# Editing a nanobody against ThiamineS protein

The target, ThiamineS protein: MEVVCKLYGPPREAVGEKRVRYDVETGATVEDVLETAIETHPALEESLYADDGTLRESIGVLTNRTNISQREGLATPVEEGDELLITPPIHGG

The starting nanobody, numbered sequentially like the target: QVQLQESGGGLVQAGGSLRLSCAASGTFRYIYRYGWYRQAPGKEREFVAAIRSGGRIYYADSVKGRFTISRDNAKNTVYLQMNSLKPEDTAVYYCAVMGTDEAHGSYPMYWGQGTQVTVSS

Here is the predicted structure of the unmutated complex.
Amino acid sequence: MEVVCKLYGPPREAVGEKRVRYDVETGATVEDVLETAIETHPALEESLYADDGTLRESIGVLTNRTNISQREGLATPVEEGDELLITPPIHGG
Amino acid sequence: QVQLQESGGGLVQAGGSLRLSCAASGTFRYIYRYGWYRQAPGKEREFVAAIRSGGRIYYADSVKGRFTISRDNAKNTVYLQMNSLKPEDTAVYYCAVMGTDEAHGSYPMYWGQGTQVTVSS
């Protein structure tokens, strides 16, 4: 299935594009999409994850306008045509 | 809730090897990262190695090429194979996991009790 990612800040700079489409398996989670994204754009890993493999606190991830922190986090399921927003905090910048 | 029990620590001579194990019990619904940390006397706890659910592995520069992290999903266990040990590797080693029944932008880390590793010169 295809998932669209909208990238802002350091993730956008790492990829060089604002919108990117990734193909993932049906039943994939947000984490699976991020892993596919990193496989496609290796520079993205540093913008998303710290050197110890933890998601950077400066990065928010939203599915269809809902922050994954209000759902299952990285285990949040994604569906065909879903849009992930990957963005730093606006005022924390 | 995840509970962690480390084992495999001990005394070893420099150049030797040890294999640490960390058995996780409880729910594993959202364990997406296993990690090893260590704390030497008088120092802050430092990162050693981690493996994420997707298989991606991370090492501290000080242990690259000497330590290998792995996991056995059938046993809910993560391992740290430590080779070519040096006196500066002496520390209490802690297993840590990230995951929970709820996920947040800032995920809580669950810690084991630690196991002592002592490397004599």

All structures, and all verdicts on whether an edit helped, hurt or left binding alone, were computed rather than measured.

## A50R + R52K

A50R + R52K ranked far below the starting design. In the binder's CDR2, Arg52 had formed a salt bridge with target Glu35, hydrogen-bonded to Tyr49 and rested against Gly53, while Ala50 only grazed Asp52. The candidate could not be placed reliably on the target. Lysine keeps the charge but lacks arginine's flat, hydrogen-bonding tip, and Arg50 may have been too bulky.

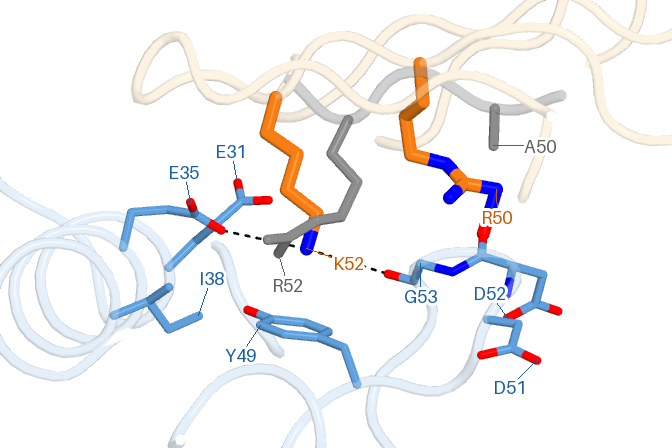
R52K and A50R near target Glu35, Tyr49 and Asp52, with old side chains gray, new ones orange and target residues blue. The close-ups each come from a single predicted structure, whose polar contacts are dashed; the description keeps to bonds found in a majority of the models.

## R33G + G105Y

R33G + G105Y was predicted to destabilize the complex severely. Binder Arg33, in CDR1, had hydrogen-bonded to the backbone of target Asp52 and leaned on Thr54, neither of which glycine could reach. In CDR3, Gly105 had brushed target Ser69. The modelled binding arrangement became uncertain, so the starting design remained the current lead.

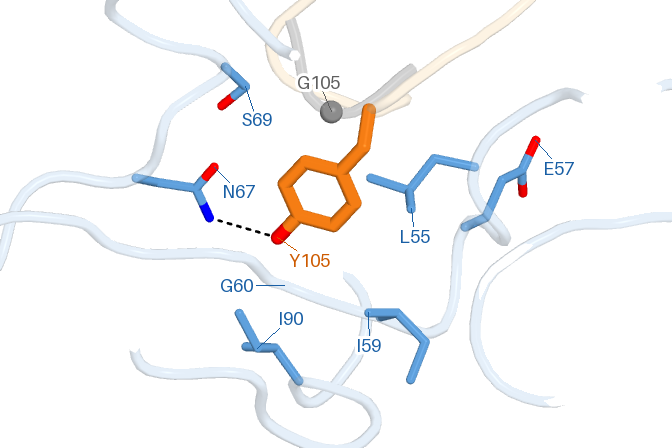
G105Y with target Glu57, Asn67 and Ser69.

## S53G + A103S

With S53G + A103S, expected affinity was essentially unchanged. Binder Ser53, in CDR2, gave up its hydrogen bond to target Glu31, leaving glycine in faint contact. CDR3 position 103 made no lasting contact as alanine or serine. The hydrogen bond therefore seemed dispensable, but neither edit was kept.

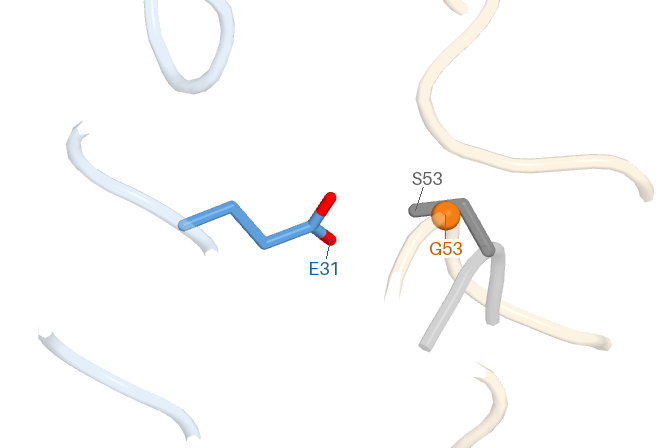
S53G beside target Glu31.

## Y32H + R33Q

Y32H + R33Q ranked lower than the current lead. In CDR1, Tyr32 had lain against target Leu74, and Arg33 had reached the Asp52 backbone. Glutamine can donate hydrogen bonds but is shorter and uncharged, perhaps a poor match for this acidic loop. No dependable complex emerged to separate the two effects.

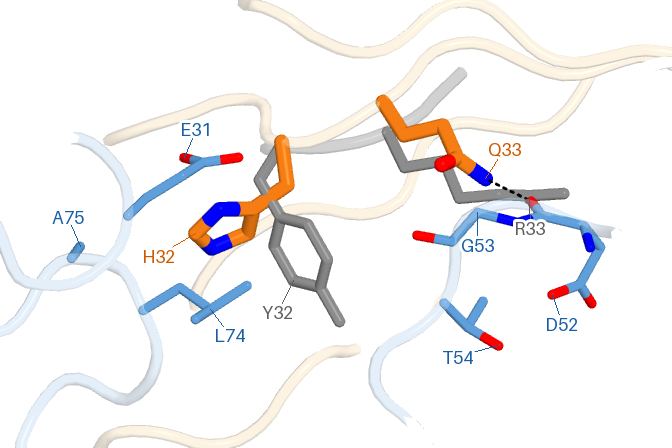
Y32H and R33Q near target Asp52, Thr54 and Leu74.

## R33D + Y58S

A large drop in affinity was expected for R33D + Y58S. Binder Tyr58, in CDR2, had hydrogen-bonded to target Glu45 and covered Asp51, Asp52 and Gly53. Serine offers a hydroxyl without the ring's reach, and Asp33 would bring negative charge toward target Asp52. Either could explain why the candidate had no trustworthy placement.

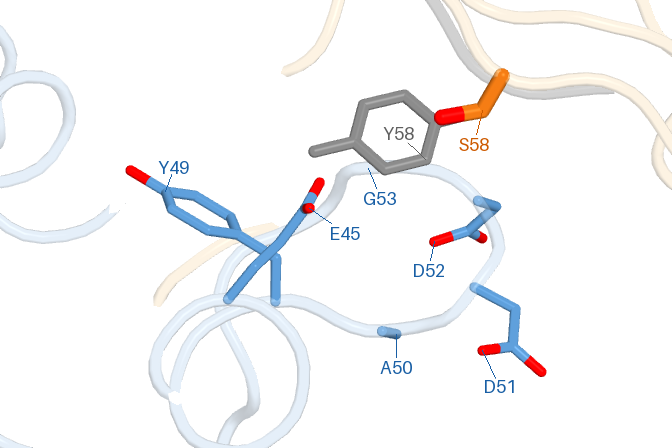
Y58S overlaid on the earlier complex, with target Glu45 and Asp51 to Gly53.

## Y58F + G105P

Y58F + G105P ranked much lower, with its position on the target unresolved. Phenylalanine retained binder Tyr58's ring but not the hydroxyl that bonded to target Glu45. That loss was a plausible cause, although proline also restricted the CDR3 backbone near target Ser69.

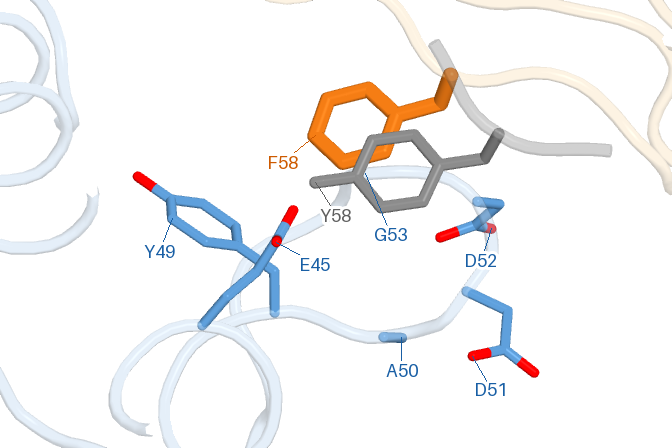
Y58F near target Glu45, Asp51 and Asp52.

## R52V + G105Y

The predictions had R52V + G105Y strongly destabilizing the complex. Short, nonpolar valine could reproduce neither binder Arg52's salt bridge to target Glu35 nor its hydrogen bond to Tyr49. Tyrosine again added bulk at CDR3 position 105, and the model was too uncertain to apportion blame.

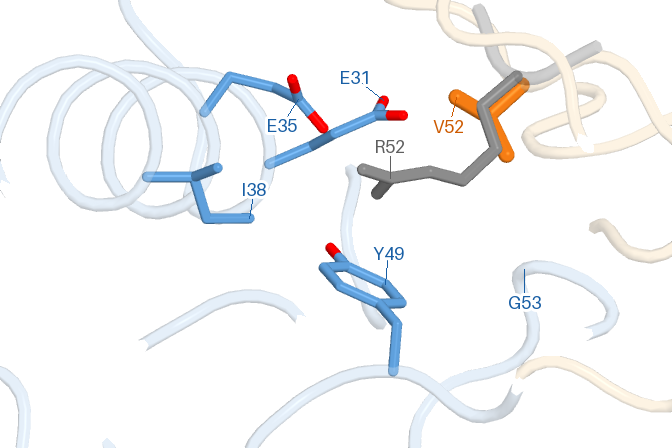
R52V with target Glu31, Glu35 and Tyr49.

## A50V + Y58F

A50V + Y58F fell far down the ranking and gave no convincing complex. Valine enlarged binder position 50, which had only skimmed target Asp52. This second setback involving Phe58, with a different partner edit, strengthened the inference that the hydroxyl bond to target Glu45 mattered.

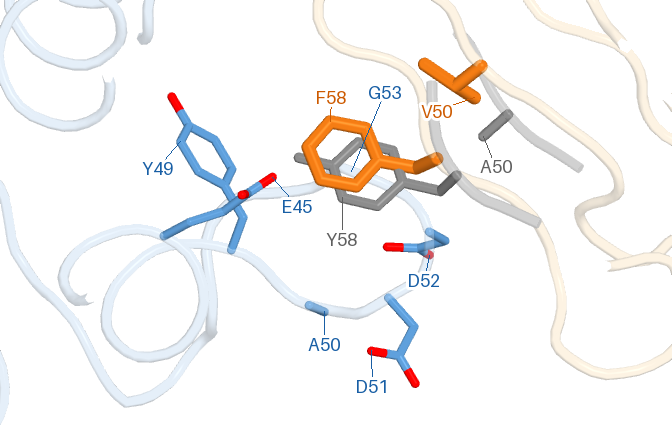
Y58F and A50V near target Glu45 and Asp52.

## Y30V + Y58R

Y30V + Y58R was expected to reduce affinity sharply. Binder Tyr30, in CDR1, had rested on target Ala75, which valine might not reach. Arginine at 58 could in principle pair with target Glu45 or Asp51, yet no reliable arrangement appeared. Charge may be a poor substitute for a rigid ring here.

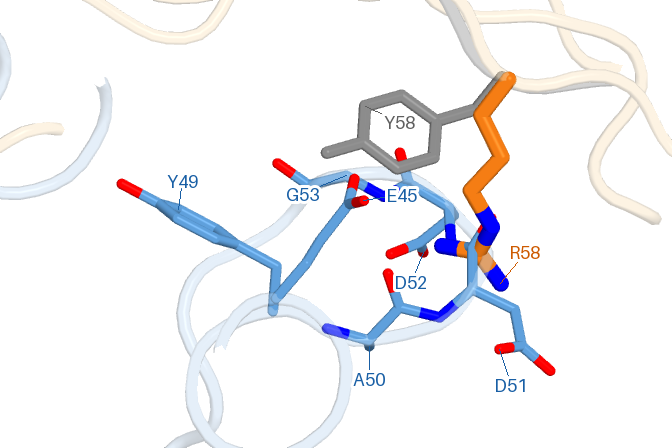
Y58R overlaid on the earlier complex, with target Glu45, Asp51 and Asp52.

## Y32R + Y58L

Y32R + Y58L also ranked far below the current lead, and its contacts could not be established. Arginine put a charge where binder Tyr32 had met the nonpolar target Leu74. Leucine at 58 offered neither a flat face for target Asp51 to Gly53 nor a donor for Glu45.

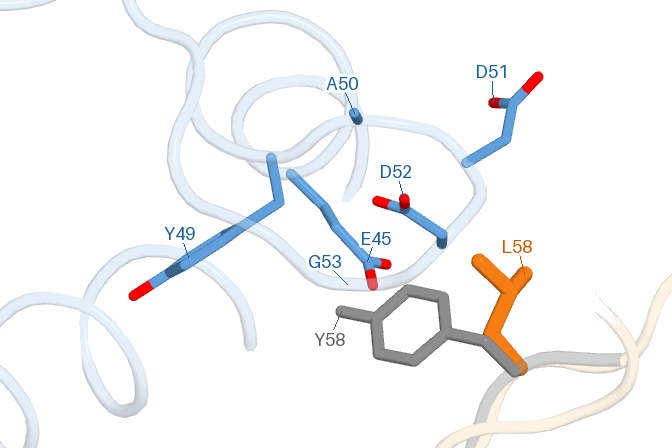
Y58L overlaid on the earlier complex, with target Glu45 and Asp51 to Gly53.

## Y32K + Y58R

For Y32K + Y58R, the prediction was a much less stable complex with no settled geometry. Flexible, positive side chains replaced the binder tyrosines that had met target Leu74 and Glu45. Simply adding positive charge against this acidic surface appeared insufficient.

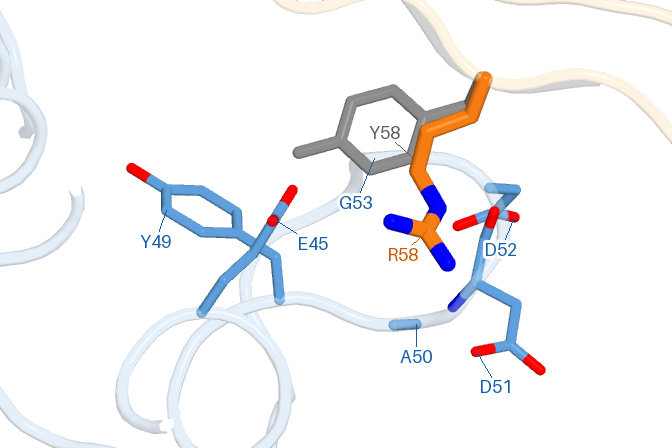
Y58R overlaid on the earlier complex, with target Glu45, Tyr49 and Asp52.

## R33G + A50L

R33G + A50L was predicted to reduce affinity greatly. Glycine removed the binder side chain that had reached target Asp52 and Thr54, while leucine at 50 may have crowded the same target loop. The modelled placement was too doubtful to confirm either explanation.

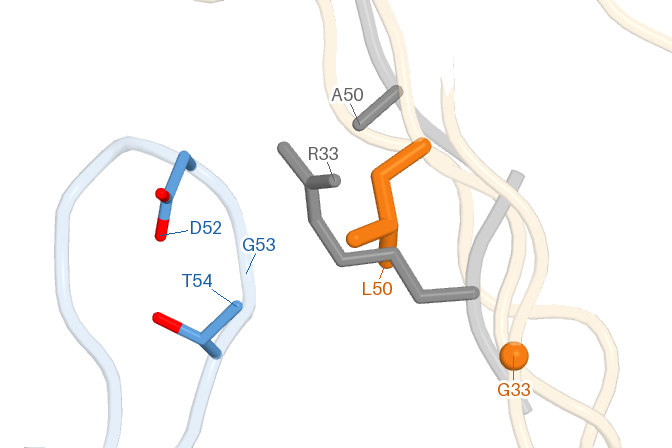
R33G and A50L beside target Asp52, Gly53 and Thr54.

## S106M + Y107P

S106M + Y107P ranked about level with the current lead. In CDR3, Ser106 had made no steady contact, whereas methionine settled against target Ser69 and Gly73. Pro107 preserved Tyr107's contact with Gly73 and added Glu72. This loop seemed tolerant, but the extra contacts brought no clear gain and the edits were dropped.

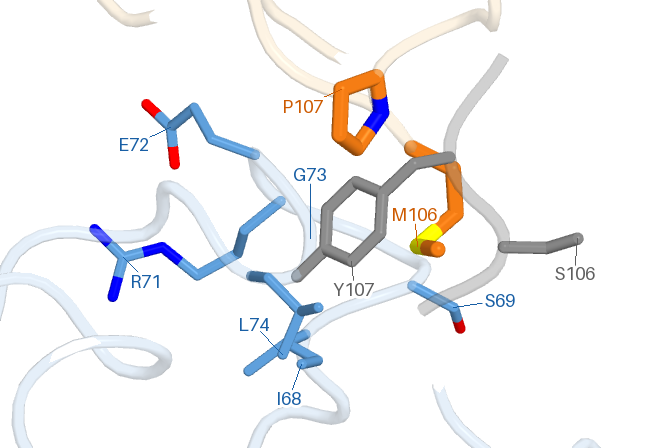
Y107P and S106M with the old binder overlaid on the new complex, near target Ser69, Glu72 and Gly73.

## Y32G + S106N

Y32G + S106N was expected to enhance affinity greatly and became the current lead. Binder position 32 lost its contact with target Leu74 and, as glycine, just brushed Glu31. Asn106 lightly met target Arg71 and Glu72, while the unedited binder Tyr107 gained contact with Ala75.

Such light contacts hardly explained the size of the gain. Removing the ring may have let the binder loops settle differently, though neither edit was tested alone. Tyr32 was evidently not essential, so the earlier losses involving it may have come from the partner edits or the particular replacements.

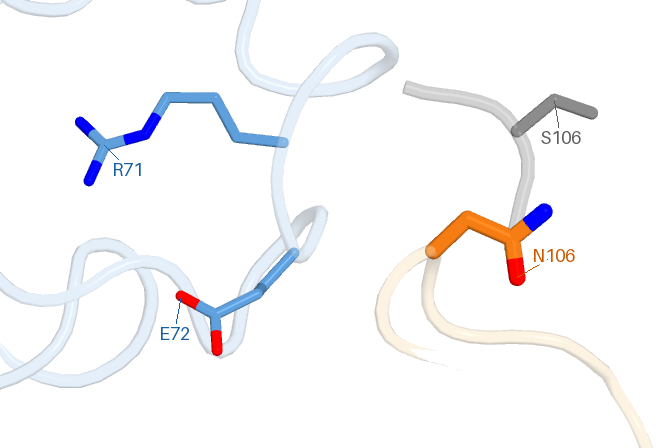
S106N with the old binder overlaid on the new complex, near target Arg71 and Glu72.

## R33P + R52A

R33P + R52A ranked far below the new lead and could not be positioned with confidence. In that lead, binder Arg52 formed salt bridges with target Glu31 and Glu35 and hydrogen-bonded to Tyr49, while Arg33 still held the Asp52 backbone. Proline and alanine could supply none of these bonds, which probably explained the fall.

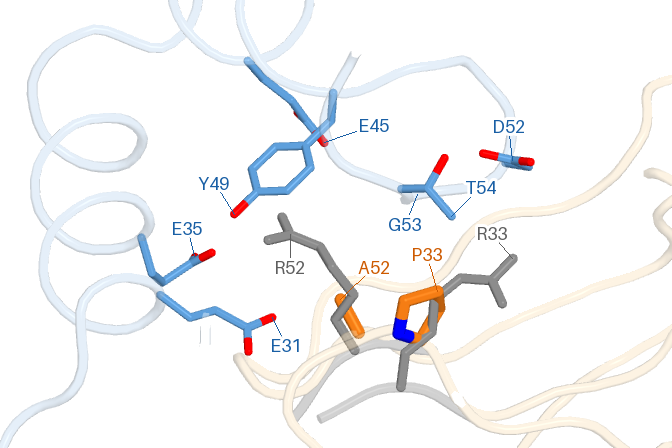
R52A and R33P overlaid on the earlier complex, with target Glu31, Glu35, Tyr49 and Asp52.

## M98Q + G105P

M98Q + G105P was predicted to stabilize the complex and was kept. Both CDR3 positions stayed peripheral, with 98 grazing target Thr54 and 105 grazing Arg71 and Glu72. Elsewhere, binder Arg52 lost its Glu35 salt bridge and Tyr49 hydrogen bond but gained a bond to the Gly53 backbone. Binder Tyr58 came to rest against target Glu45, while Arg56 lost close packing there but kept its salt bridge.

Proline may have steadied the loop, but the credit could not be divided. Its presence here also suggested that Y58F had driven the earlier Y58F + G105P loss, although the surrounding sequence differed.

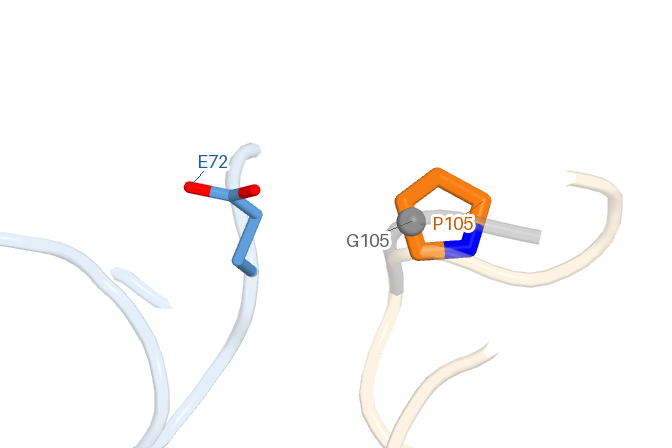
G105P beside target Glu72.

## The final design and what the target wants

The best design carried Y32G + M98Q + G105P + S106N and ranked far above the start, with a moderately confident predicted interface.

Its sequence: QVQLQESGGGLVQAGGSLRLSCAASGTFRYIGRYGWYRQAPGKEREFVAAIRSGGRIYYADSVKGRFTISRDNAKNTVYLQMNSLKPEDTAVYYCAVQGTDEAHPNYPMYWGQGTQVTVSS

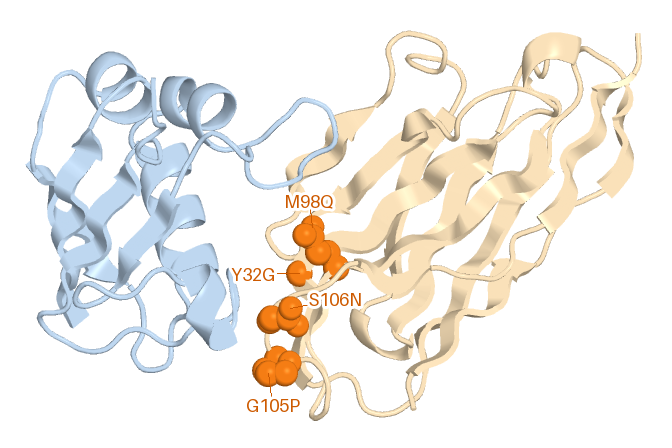
The whole final complex, with the target pale blue, the binder pale orange and side chains changed from the start as orange spheres.

The predictions favored long, positive hydrogen-bond donors at binder positions 33 and 52. Arg33 reached the target's Asp52 backbone and Thr54, and Arg52 engaged Glu31, Tyr49 and Gly53. Position 58 appeared to need tyrosine, with a hydroxyl for Glu45 and a ring for Asp51 to Gly53. Every candidate replacing one of these three ranked lower, though always with a second edit.

Binder Arg56, paired with target Glu35 and Glu45, and framework Phe47, against Asp52, supported this core but were never varied. Binder Tyr30 met target Glu31 and Ala75, and Tyr107 covered Gly73 to Ala75, although positions 107 and 53 both tolerated change.

The favored edits were glycine at 32 with asparagine at 106, and glutamine at 98 with proline at 105. The predictions argued against disturbing Arg33, Arg52 or Tyr58 and, less conclusively, against enlarging Ala50 or placing tyrosine at 105.